Student: How can an antibody grip a helical surface where charged glutamates sit among greasy and aromatic side chains?

Tutor: It needs polar partners for the carboxylates it covers and close packing against the rest. That is the problem posed by this MafI family immunity protein from Gottfriedia. Every structure and binding effect we discuss is computed rather than measured.

Student: The target sequence is: MNLNSQIKNIVEGMSELSKNDIQAINELLVHDEWGVALEHLCASLIEDNINISNEQFIEIRNIGEKMKMESSLWEELNYFIR

The starting antibody Fv is: VH: EVQLVESGGGLVQPKGSLKLSCAASGFTFRYAFMNWVRQAPGKGLEWVARISISVFNYVTYYADSVKDRFTISRDDSQSMLYLQMNNLKTEDTAMYYCVRIFFNYWGQGTSVTVSS VL: DIQMTQSPASLSASVGETVTITCRASGNIKNYLAWFQQKQGKSPQLLVYNANYLADGVPSRFSGSGSGTQYSLKINSLQPEDFGSYYCQHVYSYPYTFGGGTKLEIK

Predicted complex (target, then binder):
Amino acid sequence: MNLNSQIKNIVEGMSELSKNDIQAINELLVHDEWGVALEHLCASLIEDNINISNEQFIEIRNIGEKMKMESSLWEELNYFIR
Amino acid sequence: EVQLVESGGGLVQPKGSLKLSCAASGFTFRYAFMNWVRQAPGKGLEWVARISISVFNYVTYYADSVKDRFTISRDDSQSMLYLQMNNLKTEDTAMYYCVRIFFNYWGQGTSVTVSS
Amino acid sequence: DIQMTQSPASLSASVGETVTITCRASGNIKNYLAWFQQKQGKSPQLLVYNANYLADGVPSRFSGSGSGTQYSLKINSLQPEDFGSYYCQHVYSYPYTFGGGTKLEIK
């Protein structure tokens, strides 16, 4: 599964994300802005205090690592794992 | 590693102003929501303010006790967090801490004394 | 605004004892609750997040529990380095209020 589809699937599995955030992330994905889409996802989880599974965290981390993004983007999400 | 270093505290008269700074290093500052927390001498912790990141247009939140007197701001290019404190009161006397996201990293604090 | 009522305000205990500190929220905070330790003259340090998850480097003798409006921090087999002040905080909604603190002193 490519990075675009991986991010899309993660977002679809997160029912607590706001409609506006889902729309913003999907718009970024349509324009192939995968890094910005992942940044928006991580920021939305933090702003709205949305808990994630350990599997979801690992998936976000793996995507960020494949894109060689700074680990501080997802490191704080460890505090959202339930 | 992660470091948060506050500065700009000092002695100030009531109704005066002071601007606190926090220099951040060891992480990508532009990804981090930031907070100020204070502690009056011999007292407990009080959350003061929080600032979001560019994704949310740097929206800010304040405790009622400081609203309209304090302004939290940030400079992502310099990795700096600020707290502009206006119309200071004696009850604003406290140690002020710069705090990252989930309160998992705290600076050493900078002391503010508001006294005549 | 959600208020945090922390008890006891102070507690004396001996090394090796087990102590429990409690926090009650004025509304359901859905486990968005953190615990902090502050040693004399130092900055606070995160112990527990999301009610029952230990922060990195925190000894397993610390544990958090609770749900809804009632939360507890338990410290098993107290060590000399555990004496100091403890605070709970909710991060469920603004403002992110702290409990009043518990000073844990050596008996």

Tutor: We mark the antibody's heavy and light chains H: and L:, numbering each sequentially, and leave target residues unprefixed. Each trial is compared with the current lead, and edits carry forward only when predicted affinity rises.

Student: What happens with H:p.Tyr31Phe and L:p.Asn52Tyr together?

Tutor: Predicted affinity falls, and no reliable binding pose emerges. H:Tyr31, in CDR-H1, hydrogen-bonds to Glu39 and rests against it and Leu73. Phenylalanine lacks the hydroxyl for that bond. L:Asn52 has no stable target contact, but its bulkier replacement could also be responsible.

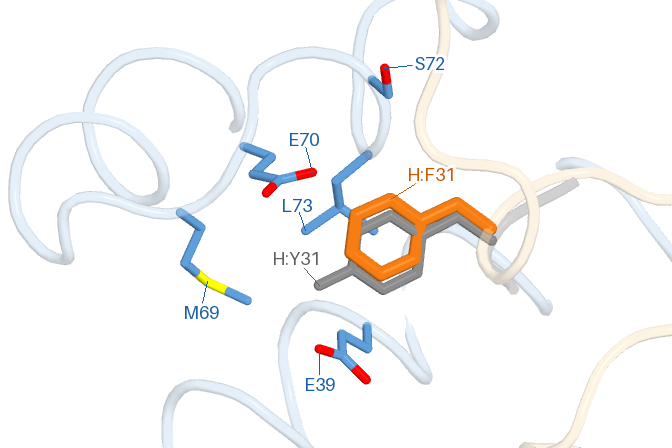
H:p.Tyr31Phe near target Glu39 and Leu73, with the old side chain gray, the new one orange and target residues blue. Each close-up shows one of several predicted models, with close polar atoms joined by dashes; only those that persist from model to model count as bonds in the text.

Student: And L:p.Tyr53Lys, in CDR-L2?

Tutor: It is predicted to be harmless, with no gain. Tyrosine lies against Arg82, whereas lysine only grazes Ile81 and Arg82. That packing seems dispensable.

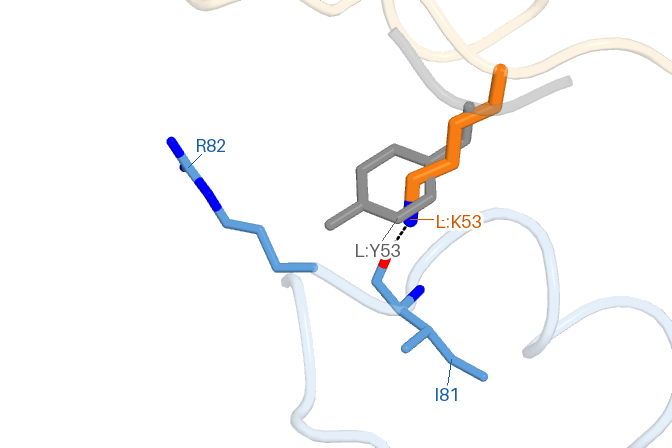
L:p.Tyr53Lys beside target Ile81 and Arg82.

Student: What about H:p.Tyr31Leu with L:p.Asn31Trp?

Tutor: Predicted affinity falls sharply, and the complex cannot be placed with confidence. Leucine gives up both ring and hydroxyl beside Glu39, while tryptophan may crowd the spot where L:Asn31 meets Arg82. Either could do the damage.

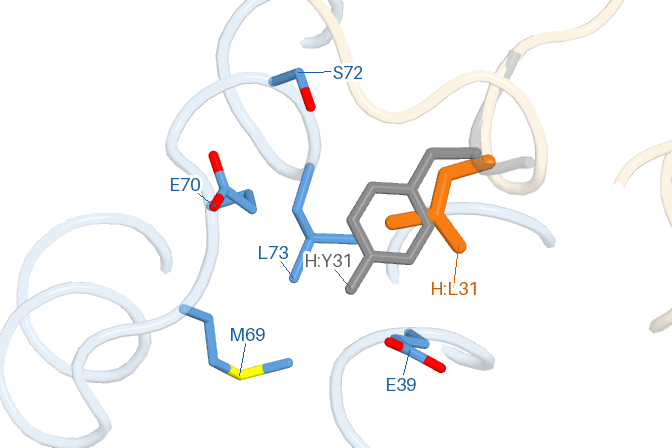
H:p.Tyr31Leu near target Glu39 and Leu73.

Student: Suppose we combine H:p.Ala32Leu and H:p.Ile53Val.

Tutor: The pair is predicted to be helpful, giving a new current lead. H:Leu32 reaches Ser72, where alanine makes no steady contact, and H:Val53 brushes Ala43 just as isoleucine does. H:Thr28 and H:Tyr31 pick up Glu70, and H:Arg50 forms a salt bridge with Glu47. Meanwhile, the hydrogen bonds from H:Tyr31 to Glu39 and H:Tyr61 to Glu47 go. The loops seem to resettle, and this trial cannot divide the credit.

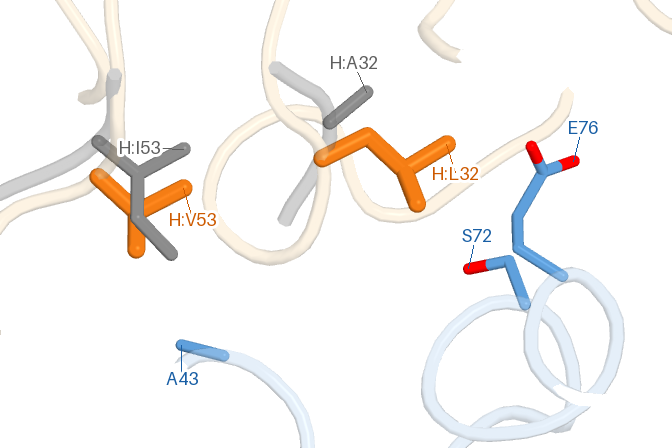
H:p.Ala32Leu and H:p.Ile53Val with target Ala43, Ser72 and Glu76.

Student: How does L:p.Asn50Asp fare?

Tutor: It is predicted to be very harmful, leaving no trustworthy pose. L:Asn50, in CDR-L2, hydrogen-bonds to the backbone of Tyr79, probably donating to its carbonyl. Aspartate has nearly the same shape but cannot donate, and it brings negative charge to an acidic target.

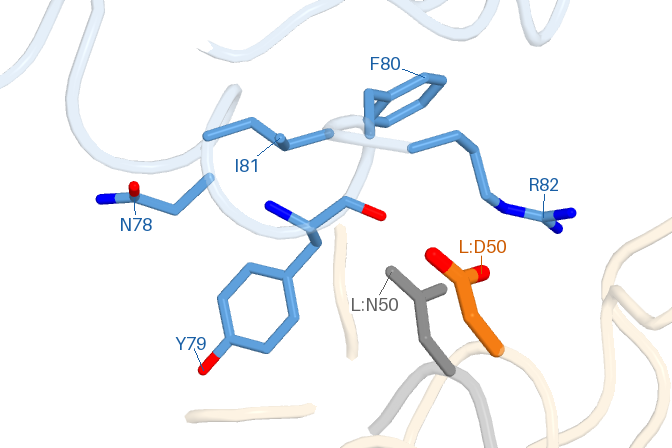
L:p.Asn50Asp near target Tyr79, Phe80 and Arg82.

Student: What comes of H:p.Phe56Leu with L:p.Asn31Gly?

Tutor: Predicted affinity rises substantially, and both edits join the current lead. In CDR-H2, leucine keeps phenylalanine's packing against Ala43 and Glu47 but lets go of Ser44. H:Val55 now meets Glu39, and H:Leu32 meets Glu76. L:Gly31, like asparagine, only skims Arg82. The smaller side chain may seat better against the helix, or glycine may relax CDR-L1; neither is tested alone.

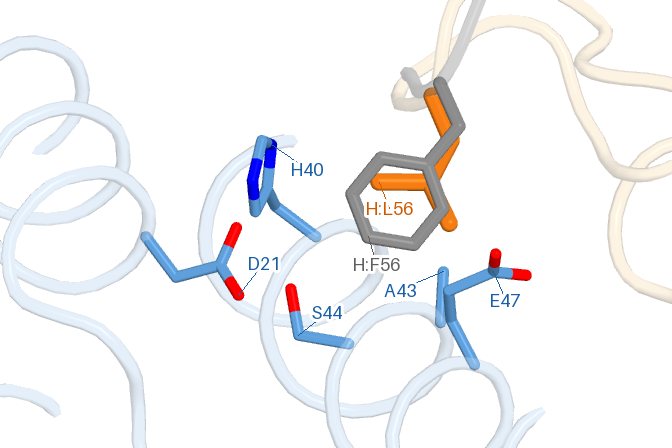
H:p.Phe56Leu with target His40, Ala43, Ser44 and Glu47.

Student: And H:p.Ile101Gln, in CDR-H3?

Tutor: This is predicted to be helpful and enters the current lead. Glutamine preserves isoleucine's packing against Ile46 and adds a hydrogen bond to Glu76. Its carbon stem and amide tip plausibly suit a spot between a greasy residue and an acid. Elsewhere, H:Tyr61 regains Glu47 and H:Leu56 meets His40, while H:Arg50 loses its salt bridge and H:Leu32 its close packing.

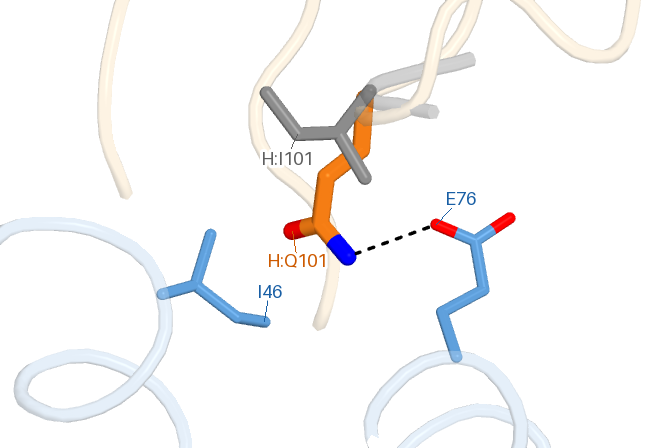
H:p.Ile101Gln with target Ile46 and Glu76.

Student: What do H:p.Phe27Leu and H:p.Arg50Asn do together?

Tutor: They are predicted to be strongly harmful. H:Phe27 just grazes Ser72 and H:Arg50 just grazes Ile46, and neither replacement holds a contact. H:Thr28 trades its backbone bond to Ser72 for a side-chain one, and H:Tyr31 leaves Glu70. The original residues may support the loops, and arginine's charge may suit this acidic surface, but the causes are entangled.

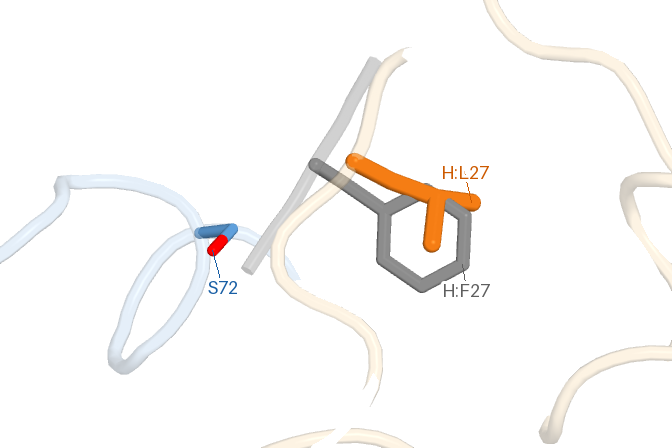
H:p.Phe27Leu beside target Ser72.

Student: What about L:p.Tyr94Pro, in CDR-L3?

Tutor: Predicted affinity holds steady. Tyrosine hydrogen-bonds to Glu47, while proline has no lasting contact. Perhaps the bond is expendable because H:Tyr61 also partners that carboxylate.

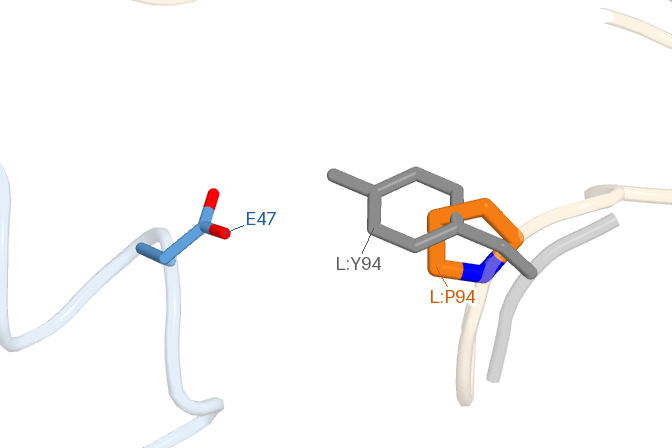
L:p.Tyr94Pro beside target Glu47.

Student: How does H:p.Leu32Gln turn out?

Tutor: It is predicted to be harmful. Glutamine forms a hydrogen bond to the backbone of Ser72, which leucine only brushes, but H:Gln101 loses its packing against Ile46. An added bond evidently need not pay, perhaps because leucine's nonpolar bulk helps position the neighbouring loops.

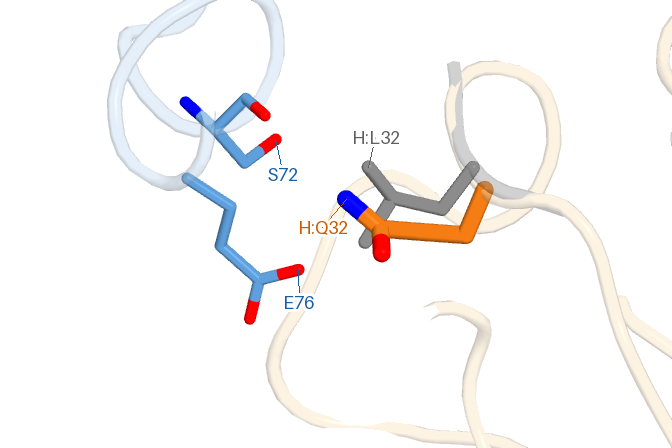
H:p.Leu32Gln with target Ser72 and Glu76.

Student: Consider H:p.Thr28Ile with L:p.Val91Gly.

Tutor: The combination is predicted to be harmless, though no better. H:Ile28 retains the packing against Glu70 and the backbone bond to Ser72, and L:Gly91 retains the backbone bond to Asn49. Bonds made through the antibody's main chain can survive a change of side chain.

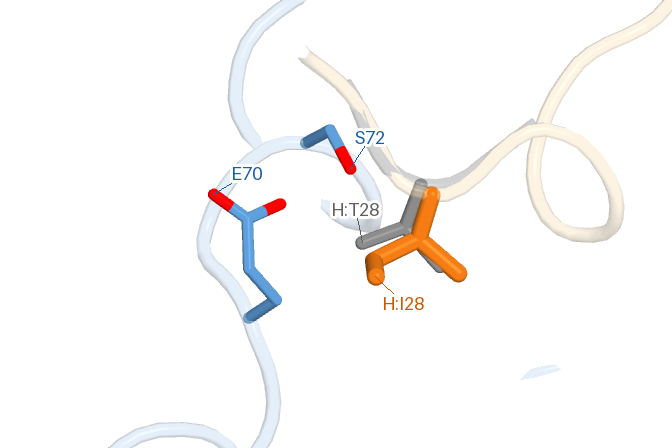
H:p.Thr28Ile with target Glu70 and Ser72.

Student: And H:p.Phe27Tyr?

Tutor: Predicted affinity is essentially unchanged. Tyrosine sits more fully against Ser72 than phenylalanine does, without benefit. Keeping the ring may be what counts here.

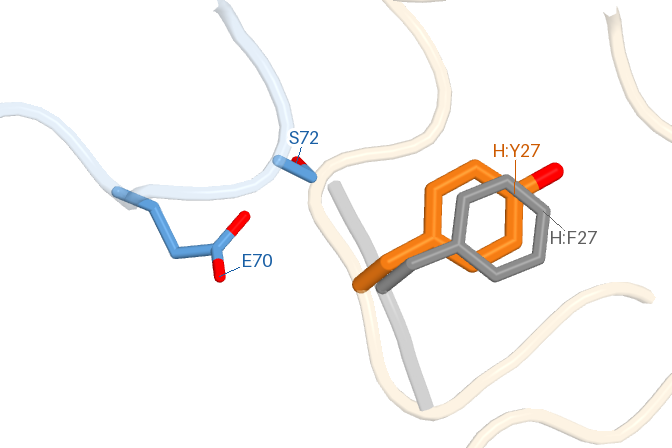
H:p.Phe27Tyr with target Glu70 and Ser72.

Student: What is the effect of H:p.Arg30Lys?

Tutor: It is predicted to be harmless. Arginine's salt bridge to Glu39 disappears, and lysine finds no stable partner. The bridge may be worth little, or the retained positive charge may suffice.

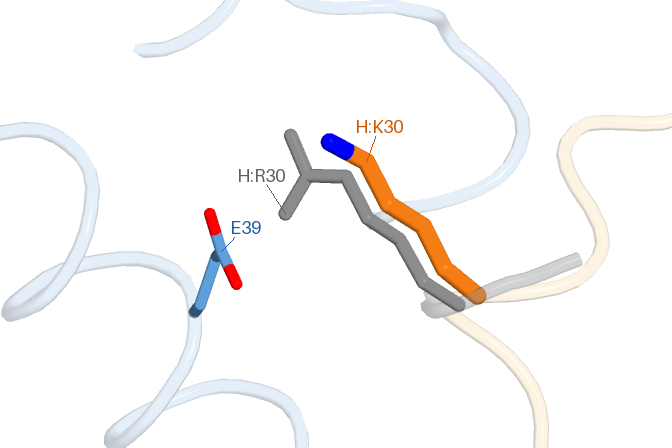
H:p.Arg30Lys beside target Glu39.

Student: What if H:p.Leu32Ala accompanies L:p.Tyr94Pro?

Tutor: Predicted affinity falls. Alanine loses the light touch on Ser72, and proline the bond to Glu47. H:Tyr31 leaves Glu70 and bonds to Glu39, while H:Gln101 slips off Ile46. Since the proline alone is neutral, losing leucine is the likely cause.

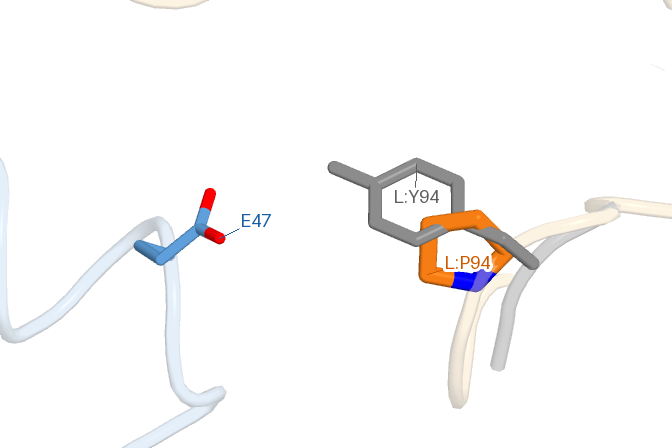
L:p.Tyr94Pro beside target Glu47.

Student: How about H:p.Phe27Asn with H:p.Thr28Leu?

Tutor: A steep fall in affinity is predicted. H:Asn27 grazes Glu70 instead of Ser72. H:Leu28 rests on Ser72 but lacks threonine's backbone bond to it and packing against Glu70. H:Gln101 also loses Ile46. Removing the ring may reshape CDR-H1, since even a main-chain bond goes, though leucine could share the blame.

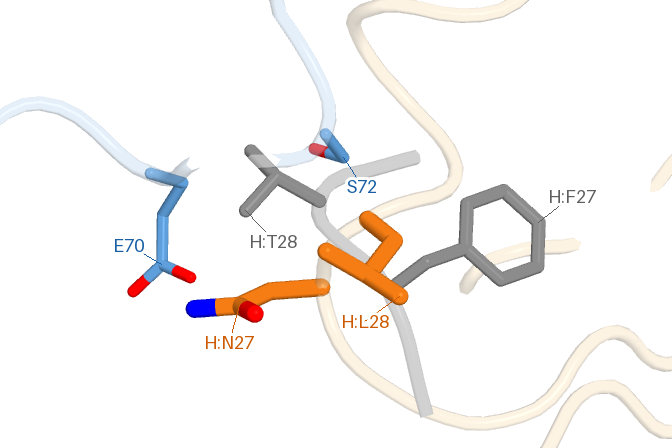
H:p.Phe27Asn and H:p.Thr28Leu with target Glu70 and Ser72.

Student: And H:p.Leu32Thr?

Tutor: That is predicted to be harmful. Threonine has no steady hold on Ser72, and although H:Phe102 gains packing, H:Tyr31 loses Glu70, H:Gln101 loses Ile46 and L:Tyr94 loses Glu47. Glutamine, alanine and threonine at H:32 all coincide with that lost Ile46 contact, suggesting that leucine shapes the interface indirectly.

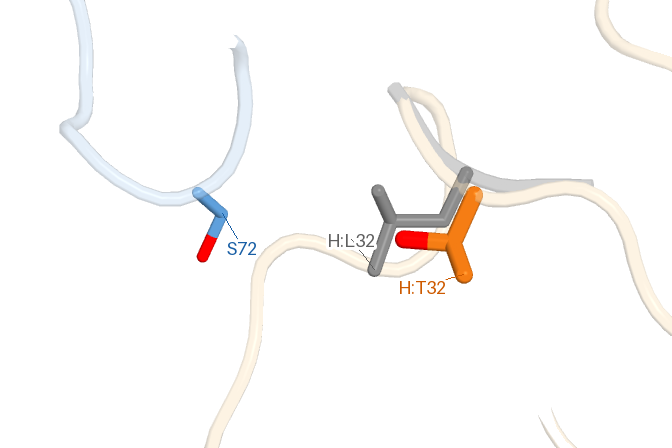
H:p.Leu32Thr beside target Ser72.

Student: What happens with H:p.Arg50Leu and L:p.Asn50Tyr?

Tutor: Predicted affinity falls heavily, with no dependable pose. Leucine removes the positive charge near Ile46, and tyrosine puts a large ring where a compact amide bonds to the Tyr79 backbone. Both positions feature in earlier losses, so either could be responsible.

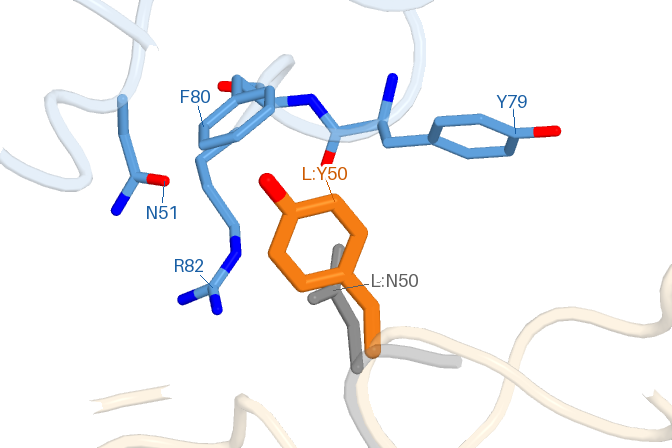
L:p.Asn50Tyr laid onto the earlier design's pose, with target Asn51, Tyr79, Phe80 and Arg82.

Student: Which design comes out best overall?

Tutor: The one carrying H:p.Ala32Leu, H:p.Ile53Val, H:p.Phe56Leu, H:p.Ile101Gln and L:p.Asn31Gly. Its predicted affinity is far above the starting design's, and its interface is modelled with confidence.

Its sequence is: VH: EVQLVESGGGLVQPKGSLKLSCAASGFTFRYLFMNWVRQAPGKGLEWVARISVSVLNYVTYYADSVKDRFTISRDDSQSMLYLQMNNLKTEDTAMYYCVRQFFNYWGQGTSVTVSS VL: DIQMTQSPASLSASVGETVTITCRASGNIKGYLAWFQQKQGKSPQLLVYNANYLADGVPSRFSGSGSGTQYSLKINSLQPEDFGSYYCQHVYSYPYTFGGGTKLEIK

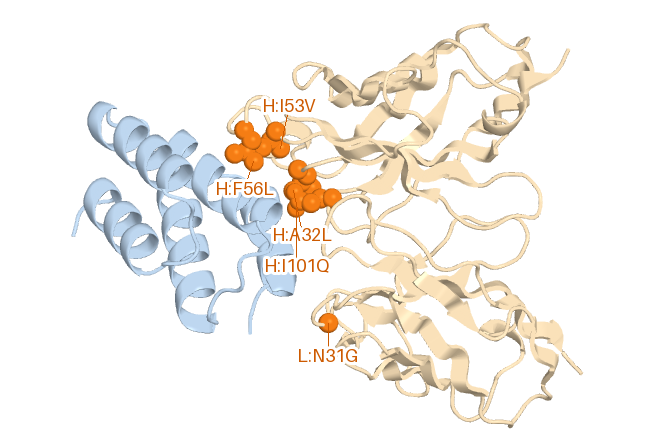
The whole final complex, with the target pale blue, the binder pale orange and side chains that differ from the start as orange spheres.

Student: So what does this target want from a binder?

Tutor: The predictions favor polar partners for its glutamates, set within close packing. Glu76 takes H:Arg100, H:Gln101 and H:Asn104, with the glutamine also covering Ile46. Glu47 takes H:Tyr61. Aromatic rings cover the neighbouring surfaces: H:Tyr31 on Glu39, Met69, Glu70 and Leu73, H:Phe33 on Ala43, Ile46 and Glu47, and H:Phe102 and L:Tyr49 on Tyr79. H:Val55 and H:Leu56 fit the helix around His40. Several of these positions are never varied, so their roles rest on the modelled structure.

The clearest predicted preferences are glutamine at H:101, leucine at H:32 and a compact, neutral hydrogen-bond donor at L:50. Paired edits argue more tentatively for a ring at H:27, tyrosine at H:31, arginine at H:50 and a small residue at L:31. There is some latitude at H:28, H:30, L:53, L:91 and L:94. The predictions favor avoiding an acid at L:50 and small or polar residues at H:32, and treating lightly touching residues with care, since they may hold the binding loops in shape.